Designing a minibinder against cyanophage baseplate plug gp18

The target is the cyanophage baseplate Pam3 plug gp18 domain-containing protein, or one domain of it: MSYYEIPLTTTPFDQKTFKLTLDGERNINILLKLRYYDLYELWVADVCDNSTGEELITGMPLVPGIDLLGQYAYLNIGSAQIVAVGPTAQEQPDNETLGSAWVLLWGDGS

The starting design is a helical minibinder of 89 residues: MSLSEEMMKILDEFAEAMKDPEVRELLKEEAEKYSGYLRWFLRQGAKNGEKFVRMMKDMIEDGGEITPDQFRPNYEVVMAIKKFLKKIQ

Here is the predicted structure of the unmutated complex.
Amino acid sequence: MSYYEIPLTTTPFDQKTFKLTLDGERNINILLKLRYYDLYELWVADVCDNSTGEELITGMPLVPGIDLLGQYAYLNIGSAQIVAVGPTAQEQPDNETLGSAWVLLWGDGS
Amino acid sequence: MSLSEEMMKILDEFAEAMKDPEVRELLKEEAEKYSGYLRWFLRQGAKNGEKFVRMMKDMIEDGGEITPDQFRPNYEVVMAIKKFLKKIQ
């Protein structure tokens, strides 16, 4: 089981591409489209297949305490979670802390 | 009526139902039967129904047309809410 940190920034409407090898043999190629809702202090991502441009998940909230992909196991793109890099009073990443105090981990999930 | 308009209507009904503290407690219990995003969103709805509804509506407006072959957390949450509202009637 391996988890990789996906480097993120607080740039509004940023797009991040990355490739991972899952289970030592399955390659995925992901495009994340990020947006931040100031009123709700909430980061949201669209998860796309970067090879085809197909949107796989639209409107995925970047919140902790869950497997972000748990309901989407049939997509076979692994598991993902948002974790705090230490103690914090915040409930989720905001427009100053995504990619720093809060990091996105993506991996095999088993 | 479009799917988005139907979702908005369900969310309005939800906001009204969440004014009753007893219904909020039932939703807290119901949320624990789910995992992942569904549980997280339903917990937020039980915590502050009005703020939750505003959040969901903004996300739906930004998300564009929803099709059956695309799975979106906000659509799944609204369908879970619809099911919950039917259970308590």

The target's site consists largely of loops, including Glu55 to Pro61, Val63, Ile66, Leu68, Gln71, Tyr72, Glu91 and Gln92. Its strands contribute Tyr37, Leu42 and Val44, and its helices Tyr40 and Tyr74. All structures and changes in binding described here are computed, and none is measured.

Each trial mutates the working design, the best binder so far, and is compared with it. Residues belong to the binder unless identified as the target's.

Trial 1. What do Phe41Ile in helix 3 and Pro73Ala in helix 5 do to the starting design?

Prediction: Predicted affinity falls. Neither design has a reliable placement on the target, so contacts cannot explain why.

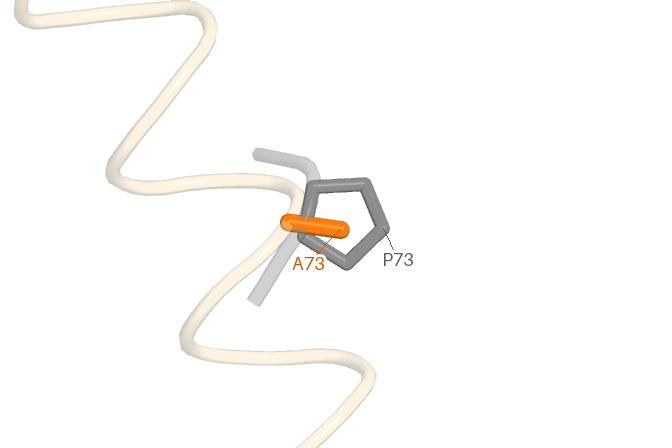
Pro73Ala with the old binder laid onto the new pose, old side chain gray and new orange; target residues, blue elsewhere, are too distant to draw. Dashes in these pictures mark polar contacts in a single prediction; the description keeps to bonds found in a majority of the models.

Trial 2. How do Lys51Asp in helix 4 and Arg72Gln in helix 5 fare?

Prediction: Predicted binding is essentially unchanged. Reversing one positive charge and removing another leaves the binder's position uncertain.

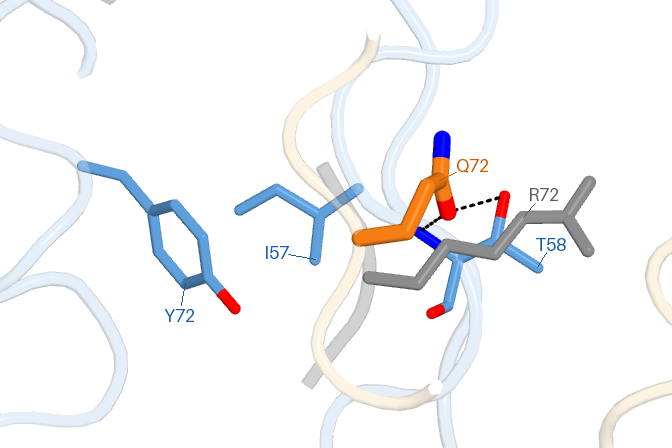
Arg72Gln beside target Ile57, Thr58 and Tyr72.

Trial 3. What follows from Lys9Glu in helix 1 and Arg54Lys in helix 4?

Prediction: The pair comes out about level in the prediction. One mutation reverses a charge, the other conserves one, and no clear binding mode emerges.

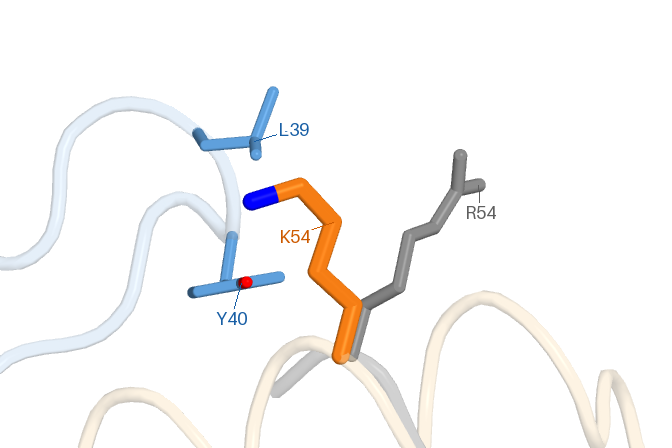
Arg54Lys beside target Leu39 and Tyr40.

Trial 4. What happens with Trp40Met in helix 3 and Phe71Lys in helix 5?

Prediction: Predicted affinity stays about the same. The variant does settle on the target, with Met40 against target Val63, while Lys71 lies against target Ile57, Tyr72 and Tyr74 and pairs its backbone with that of target Thr58. These contacts bring no net advantage, so the starting design stays.

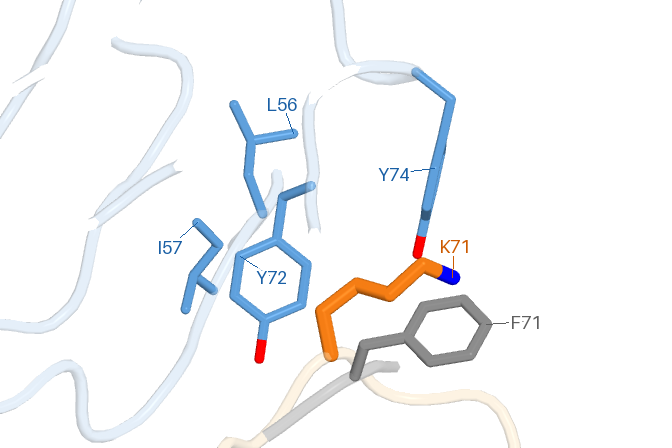
Phe71Lys among target Leu56, Ile57, Tyr72 and Tyr74.

Trial 5. How does binding respond to Leu38Asn in helix 3 and Asp69Glu in helix 5?

Prediction: Predicted binding is improved, and both mutations enter the working design. The binder now has a defined position, yet Asn38 only grazes target Gln71 and Glu69 has no consistent partner. The benefit may be indirect and cannot be assigned to either alone.

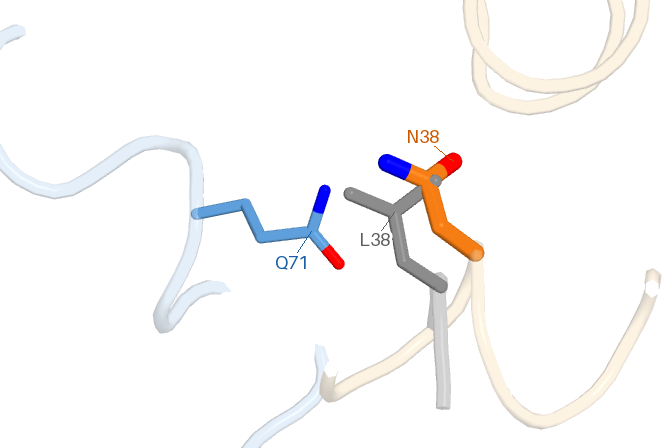
Leu38Asn near target Gln71.

Trial 6. What is the effect of Met55Gln in helix 4 with Pro73Ile?

Prediction: Predicted binding is much weaker, and the placement becomes unreliable. In the working design, Met55 rests on target Tyr40, and Pro73 nestles among target Ile57, Gly59, Pro61 and Tyr72. A polar amide may suit the first surface poorly, and a branched side chain may crowd the second.

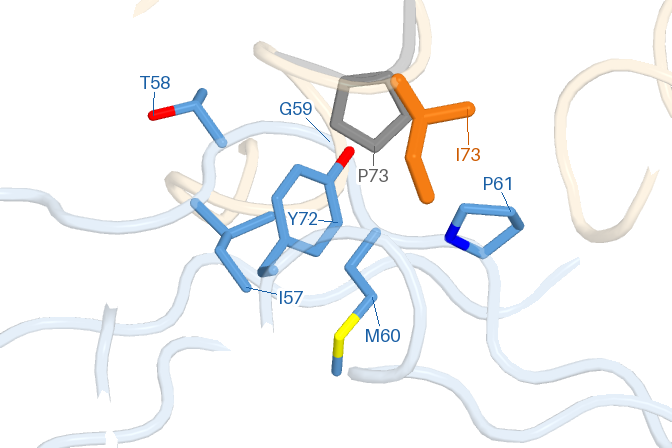
Pro73Ile laid onto the earlier pose, with target Ile57 to Pro61 and Tyr72.

Trial 7. What about Tyr37Arg in helix 3 and Gln70Val in helix 5?

Prediction: Predicted binding is reduced, and the position is again uncertain. Gln70 makes little contact beforehand, whereas Tyr37 lies against target Met60, Pro61, Ile66, Leu68, Gln71 and Tyr72. Putting a charge into that largely nonpolar patch is the likelier cause.

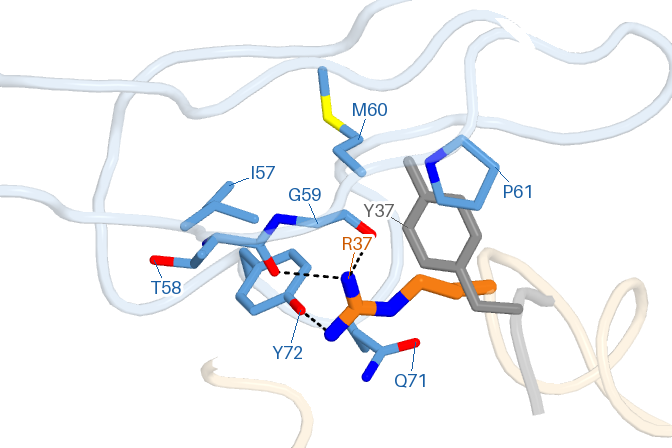
Tyr37Arg with target Ile57 to Pro61, Gln71 and Tyr72.

Trial 8. Where do Phe41His and, in helix 4, Gly63Ala take the design?

Prediction: Predicted affinity rises sharply, and both are carried forward. His41 has less contact with target Pro61 than phenylalanine does, and position 63 still only brushes target Thr58. Elsewhere, Trp40 gains contact with target Pro61 and Met55 with target Leu42, while Tyr37 leaves target Gln71 and moves its hydrogen bond from the backbone of target Leu68 to that of target Pro61. Alanine may steady the helix, and histidine may let its neighbors settle differently.

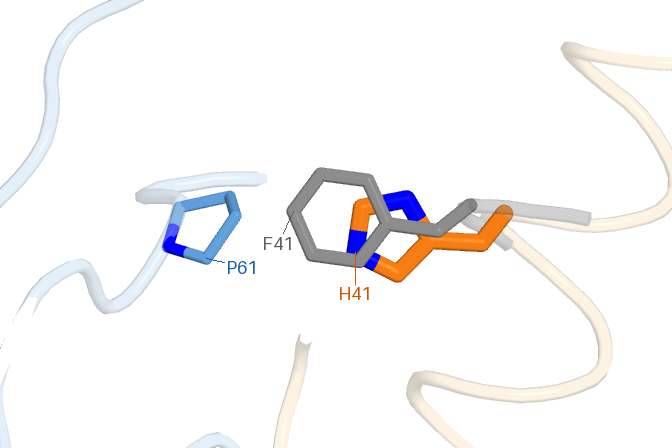
Phe41His beside target Pro61.

Trial 9. What do Glu69Arg and Phe71Tyr do?

Prediction: The variant comes out far behind in the prediction. Glu69 by now hydrogen-bonds to target Tyr74 and, through its backbone, to target Tyr72. Arg69 trades these for a salt bridge with target Glu54, while Tyr71 loses most of phenylalanine's contact with target Thr58. The new ion pair apparently cannot make up for loosening helix 5.

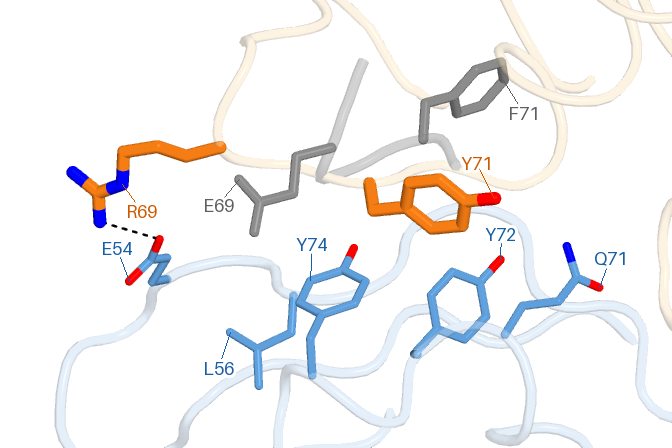
Glu69Arg and Phe71Tyr, the old binder laid onto the new pose, with target Glu54, Leu56, Gln71, Tyr72 and Tyr74.

Trial 10. How does Trp40Tyr fare with the loop mutation Ile66Lys?

Prediction: Predicted affinity falls steeply. Trp40 spans target Leu42, Pro61 and Val63, and the smaller tyrosine keeps only the last. Tyr40 adds a hydrogen bond to target Gln92 and Lys66 a salt bridge to target Glu55, but these seem poor substitutes for nonpolar coverage. Glu69 also loses its hydrogen bonds.

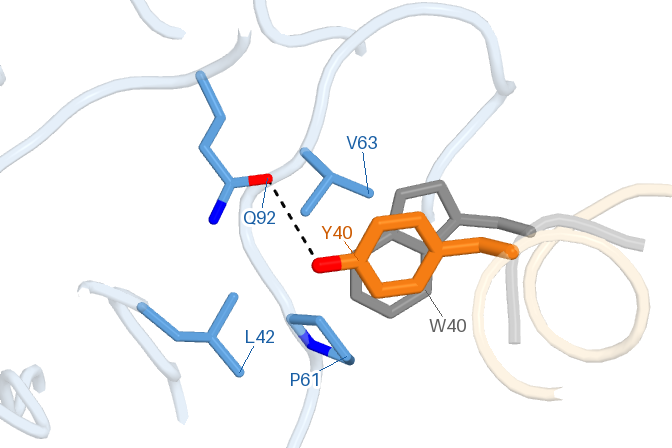
Trp40Tyr with target Leu42, Pro61, Val63 and Gln92.

Trial 11. What results from Tyr37Phe and Arg72Lys?

Prediction: Predicted binding is about unchanged, and neither is kept. Phe37 covers the same nonpolar patch without bonding to the backbone of target Pro61, suggesting that the ring matters more than the hydroxyl. Lys72 gives up target Tyr74 but still holds target Gln71 and Tyr72.

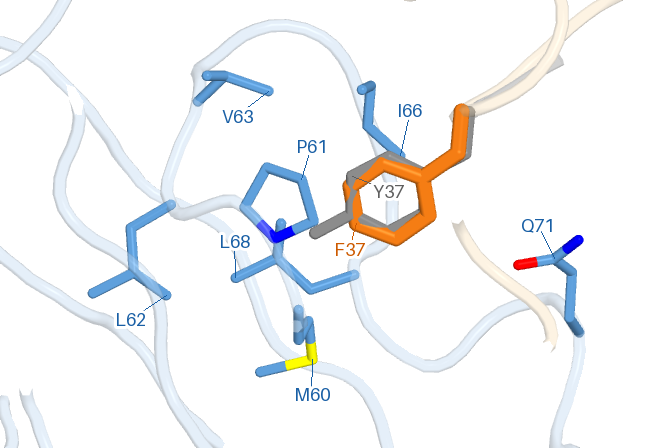
Tyr37Phe among target Met60, Pro61, Ile66 and Leu68.

Trial 12. What happens when helix 5 takes Gln70Trp and Glu76His?

Prediction: Predicted binding is greatly reduced. Gln70 hydrogen-bonds to the backbone of target Glu55, and its own backbone bonds to target Thr58 and Tyr72. Trp70 loses all of this, perhaps through bulk, and His76 drops glutamate's hydrogen bond to target Gln71.

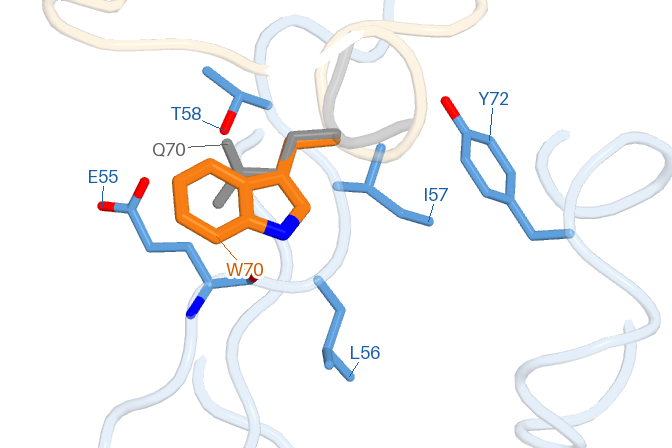
Gln70Trp beside target Glu55 to Thr58 and Tyr72.

Trial 13. What if Gln70Trp is paired with Ile66Thr instead?

Prediction: This pair also comes out far behind in the prediction. Trp70 leans on target Leu56 without glutamine's hydrogen bonds, and Thr66 loses isoleucine's contact with target Thr58. Suspicion falls on tryptophan, though it is not tested alone.

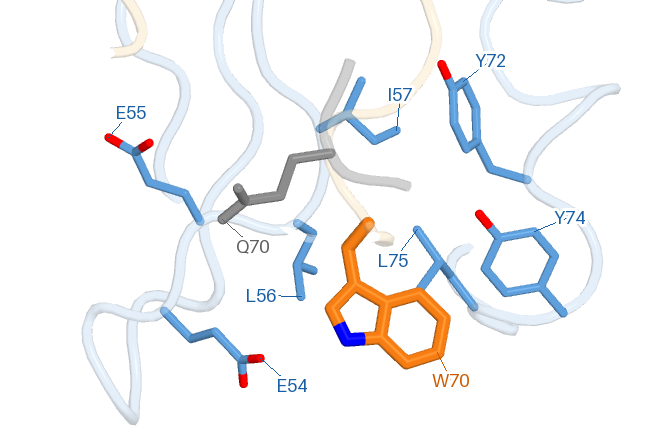
Gln70Trp with target Glu54 to Ile57, Tyr72 and Tyr74.

Trial 14. How do Glu69Pro and Gln70Lys affect binding?

Prediction: Predicted binding is far weaker. Both positions lose their hydrogen bonds to the target, and Ile66 and Phe71 come away from target Thr58. Proline restricts the backbone and lacks an amide hydrogen, so it may distort this segment.

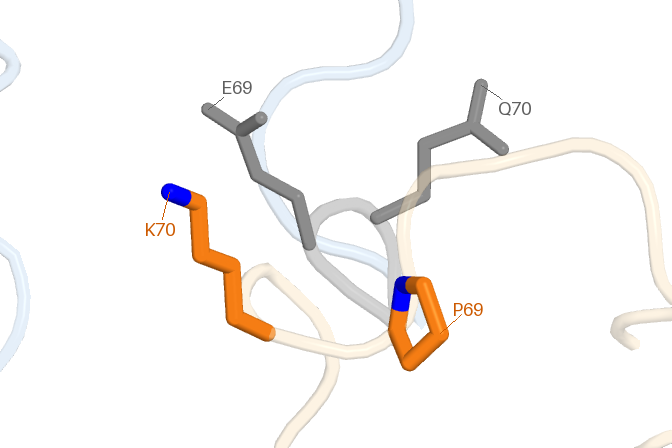
Gln70Lys and Glu69Pro, the old binder laid onto the new pose, with no target residue near enough to draw.

Trial 15. What comes of Asn74Ser and Glu76Gln in helix 5?

Prediction: There is a large fall in predicted affinity. Gln76 keeps the hydrogen bond to target Gln71, but the shorter Ser74 loses asparagine's bond to the backbone of target Gly59. Lost reach is a plausible cause, although removing the charge at 76 could contribute.

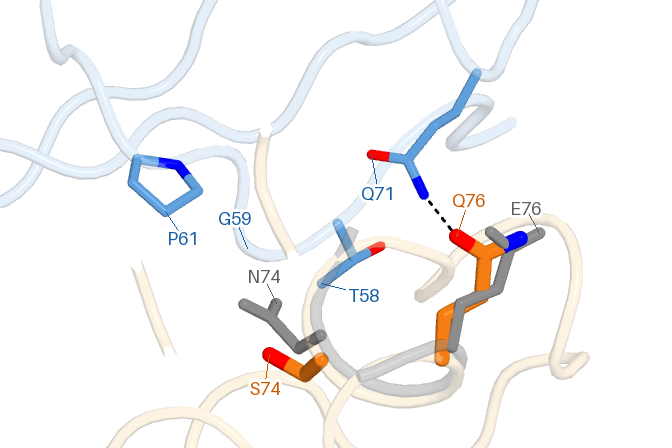
Asn74Ser and Glu76Gln with target Thr58, Gly59, Pro61 and Gln71.

Trial 16. What do Tyr37Ala and Arg72Val do?

Prediction: Predicted binding is much reduced. Ala37 still meets target Pro61 but no longer reaches target Met60, Ile66 or Leu68. Val72 stays against target Tyr72 and gains a backbone bond to target Thr58, but loses target Gln71 and Tyr74. Both replacements are probably too short.

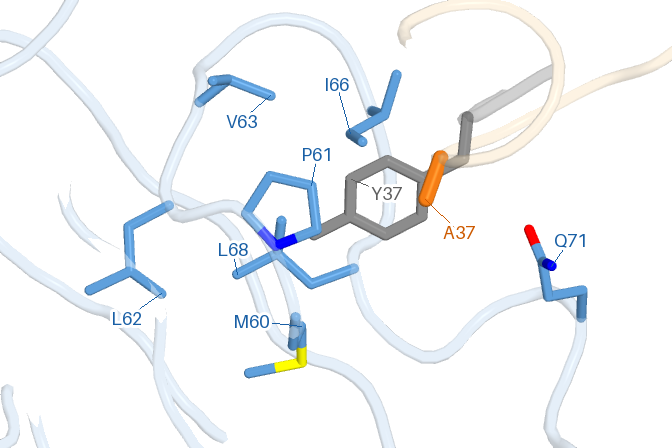
Tyr37Ala among target Met60, Pro61, Ile66, Leu68 and Gln71.

Trial 17. How does the design respond to Arg54Met and Ala63Gly?

Prediction: Predicted affinity falls a long way. Local contacts do not explain it, since position 54 still holds target Tyr40 and position 63 still skims target Thr58. The binder shifts, however, and Glu69 loses its hydrogen bonds. Together with trial 8, this suggests that alanine supports helix 4, though neither trial isolates it.

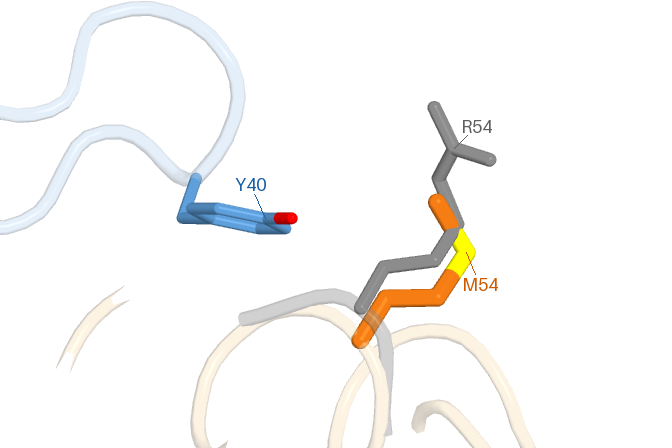
Arg54Met beside target Tyr40.

Trial 18. What about Met59Ile in helix 4 with Gln70Lys?

Prediction: Predicted binding is stronger, and both join the working design. Lys70 preserves glutamine's hydrogen bonds, adds another to target Thr58 and lays its long side chain along target Glu55 and Leu56. Ile59 keeps target Tyr37 and Val44 while leaving target Gly59, and Lys47 gains a salt bridge with target Glu91. Either mutation could be responsible, but the result points toward proline as the difficulty in trial 14.

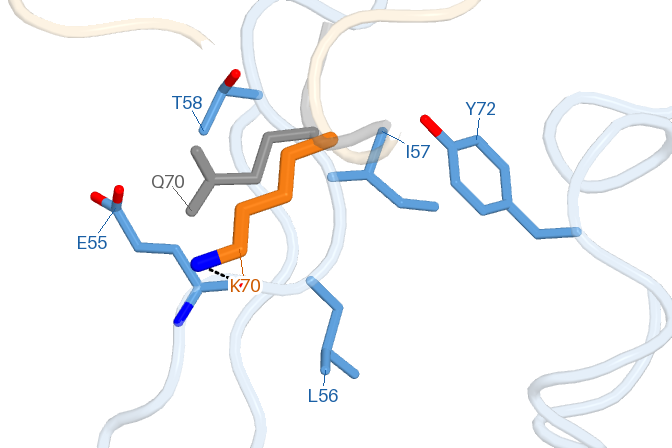
Gln70Lys beside target Glu55 to Thr58 and Tyr72.

Trial 19. What follows from Arg54Lys and Ile59Leu?

Prediction: Predicted affinity holds roughly steady, so the working design stays. Lys54 retains the contacts with target Tyr40, and Leu59 those with target Tyr37 and Val44. Similar side chains appear sufficient at both positions.

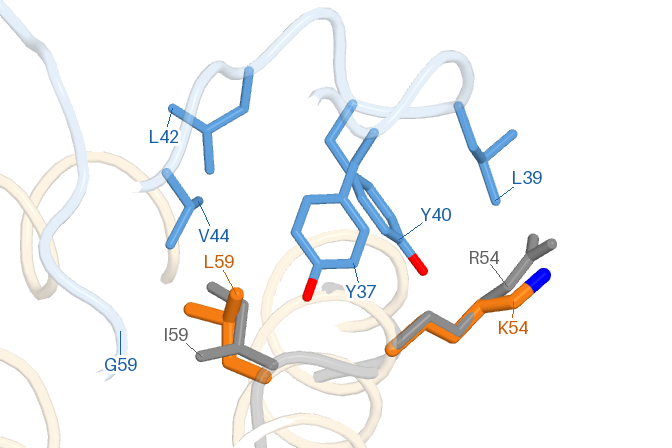
Ile59Leu and Arg54Lys with target Tyr37, Leu39, Tyr40, Leu42, Val44 and Gly59.

The best design overall comes from trial 18, with predicted binding far stronger than at the start. It carries Leu38Asn, Phe41His, Met59Ile, Gly63Ala, Asp69Glu and Gln70Lys: MSLSEEMMKILDEFAEAMKDPEVRELLKEEAEKYSGYNRWHLRQGAKNGEKFVRMMKDIIEDAGEITPEKFRPNYEVVMAIKKFLKKIQ

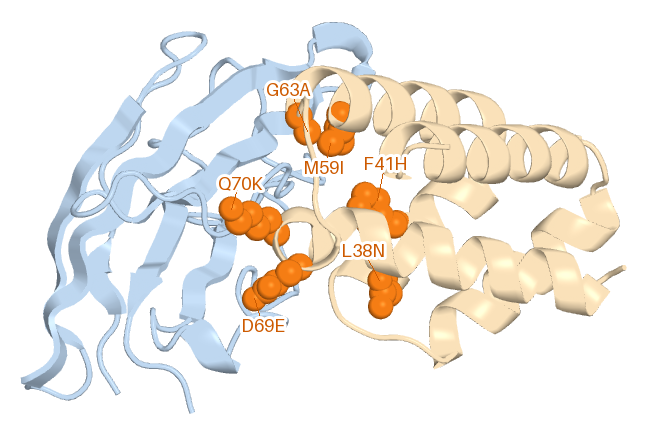
The final complex, target pale blue and binder pale orange, with side chains that differ from the start as orange spheres.

What does this target want from a binder? Because the mutations come in pairs, preferences at single positions are inferences. On helix 3, the predictions favor large aromatics: tyrosine or phenylalanine at 37 for target Met60, Pro61, Ile66 and Leu68, and tryptophan at 40 for target Leu42, Pro61 and Val63. On helix 4, they favor arginine or lysine at 54 and methionine at 55 against target Tyr40, isoleucine or leucine at 59 against target Tyr37 and Val44, and alanine at 63. Asp58 and Asp62, never varied, add modelled hydrogen bonds to those target tyrosines.

On helix 5, the predictions favor a hydrogen-bond network that relies heavily on the backbones of both chains. It goes with glutamate at 69, lysine or glutamine at 70, arginine or lysine at 72, asparagine at 74 and glutamate at 76, with Phe71 and Pro73 supplying packing. The predictions disfavor a charged or tiny residue at 37, glycine at 63, proline or arginine at 69, tryptophan at 70, and new salt bridges gained at the expense of that network or of nonpolar coverage.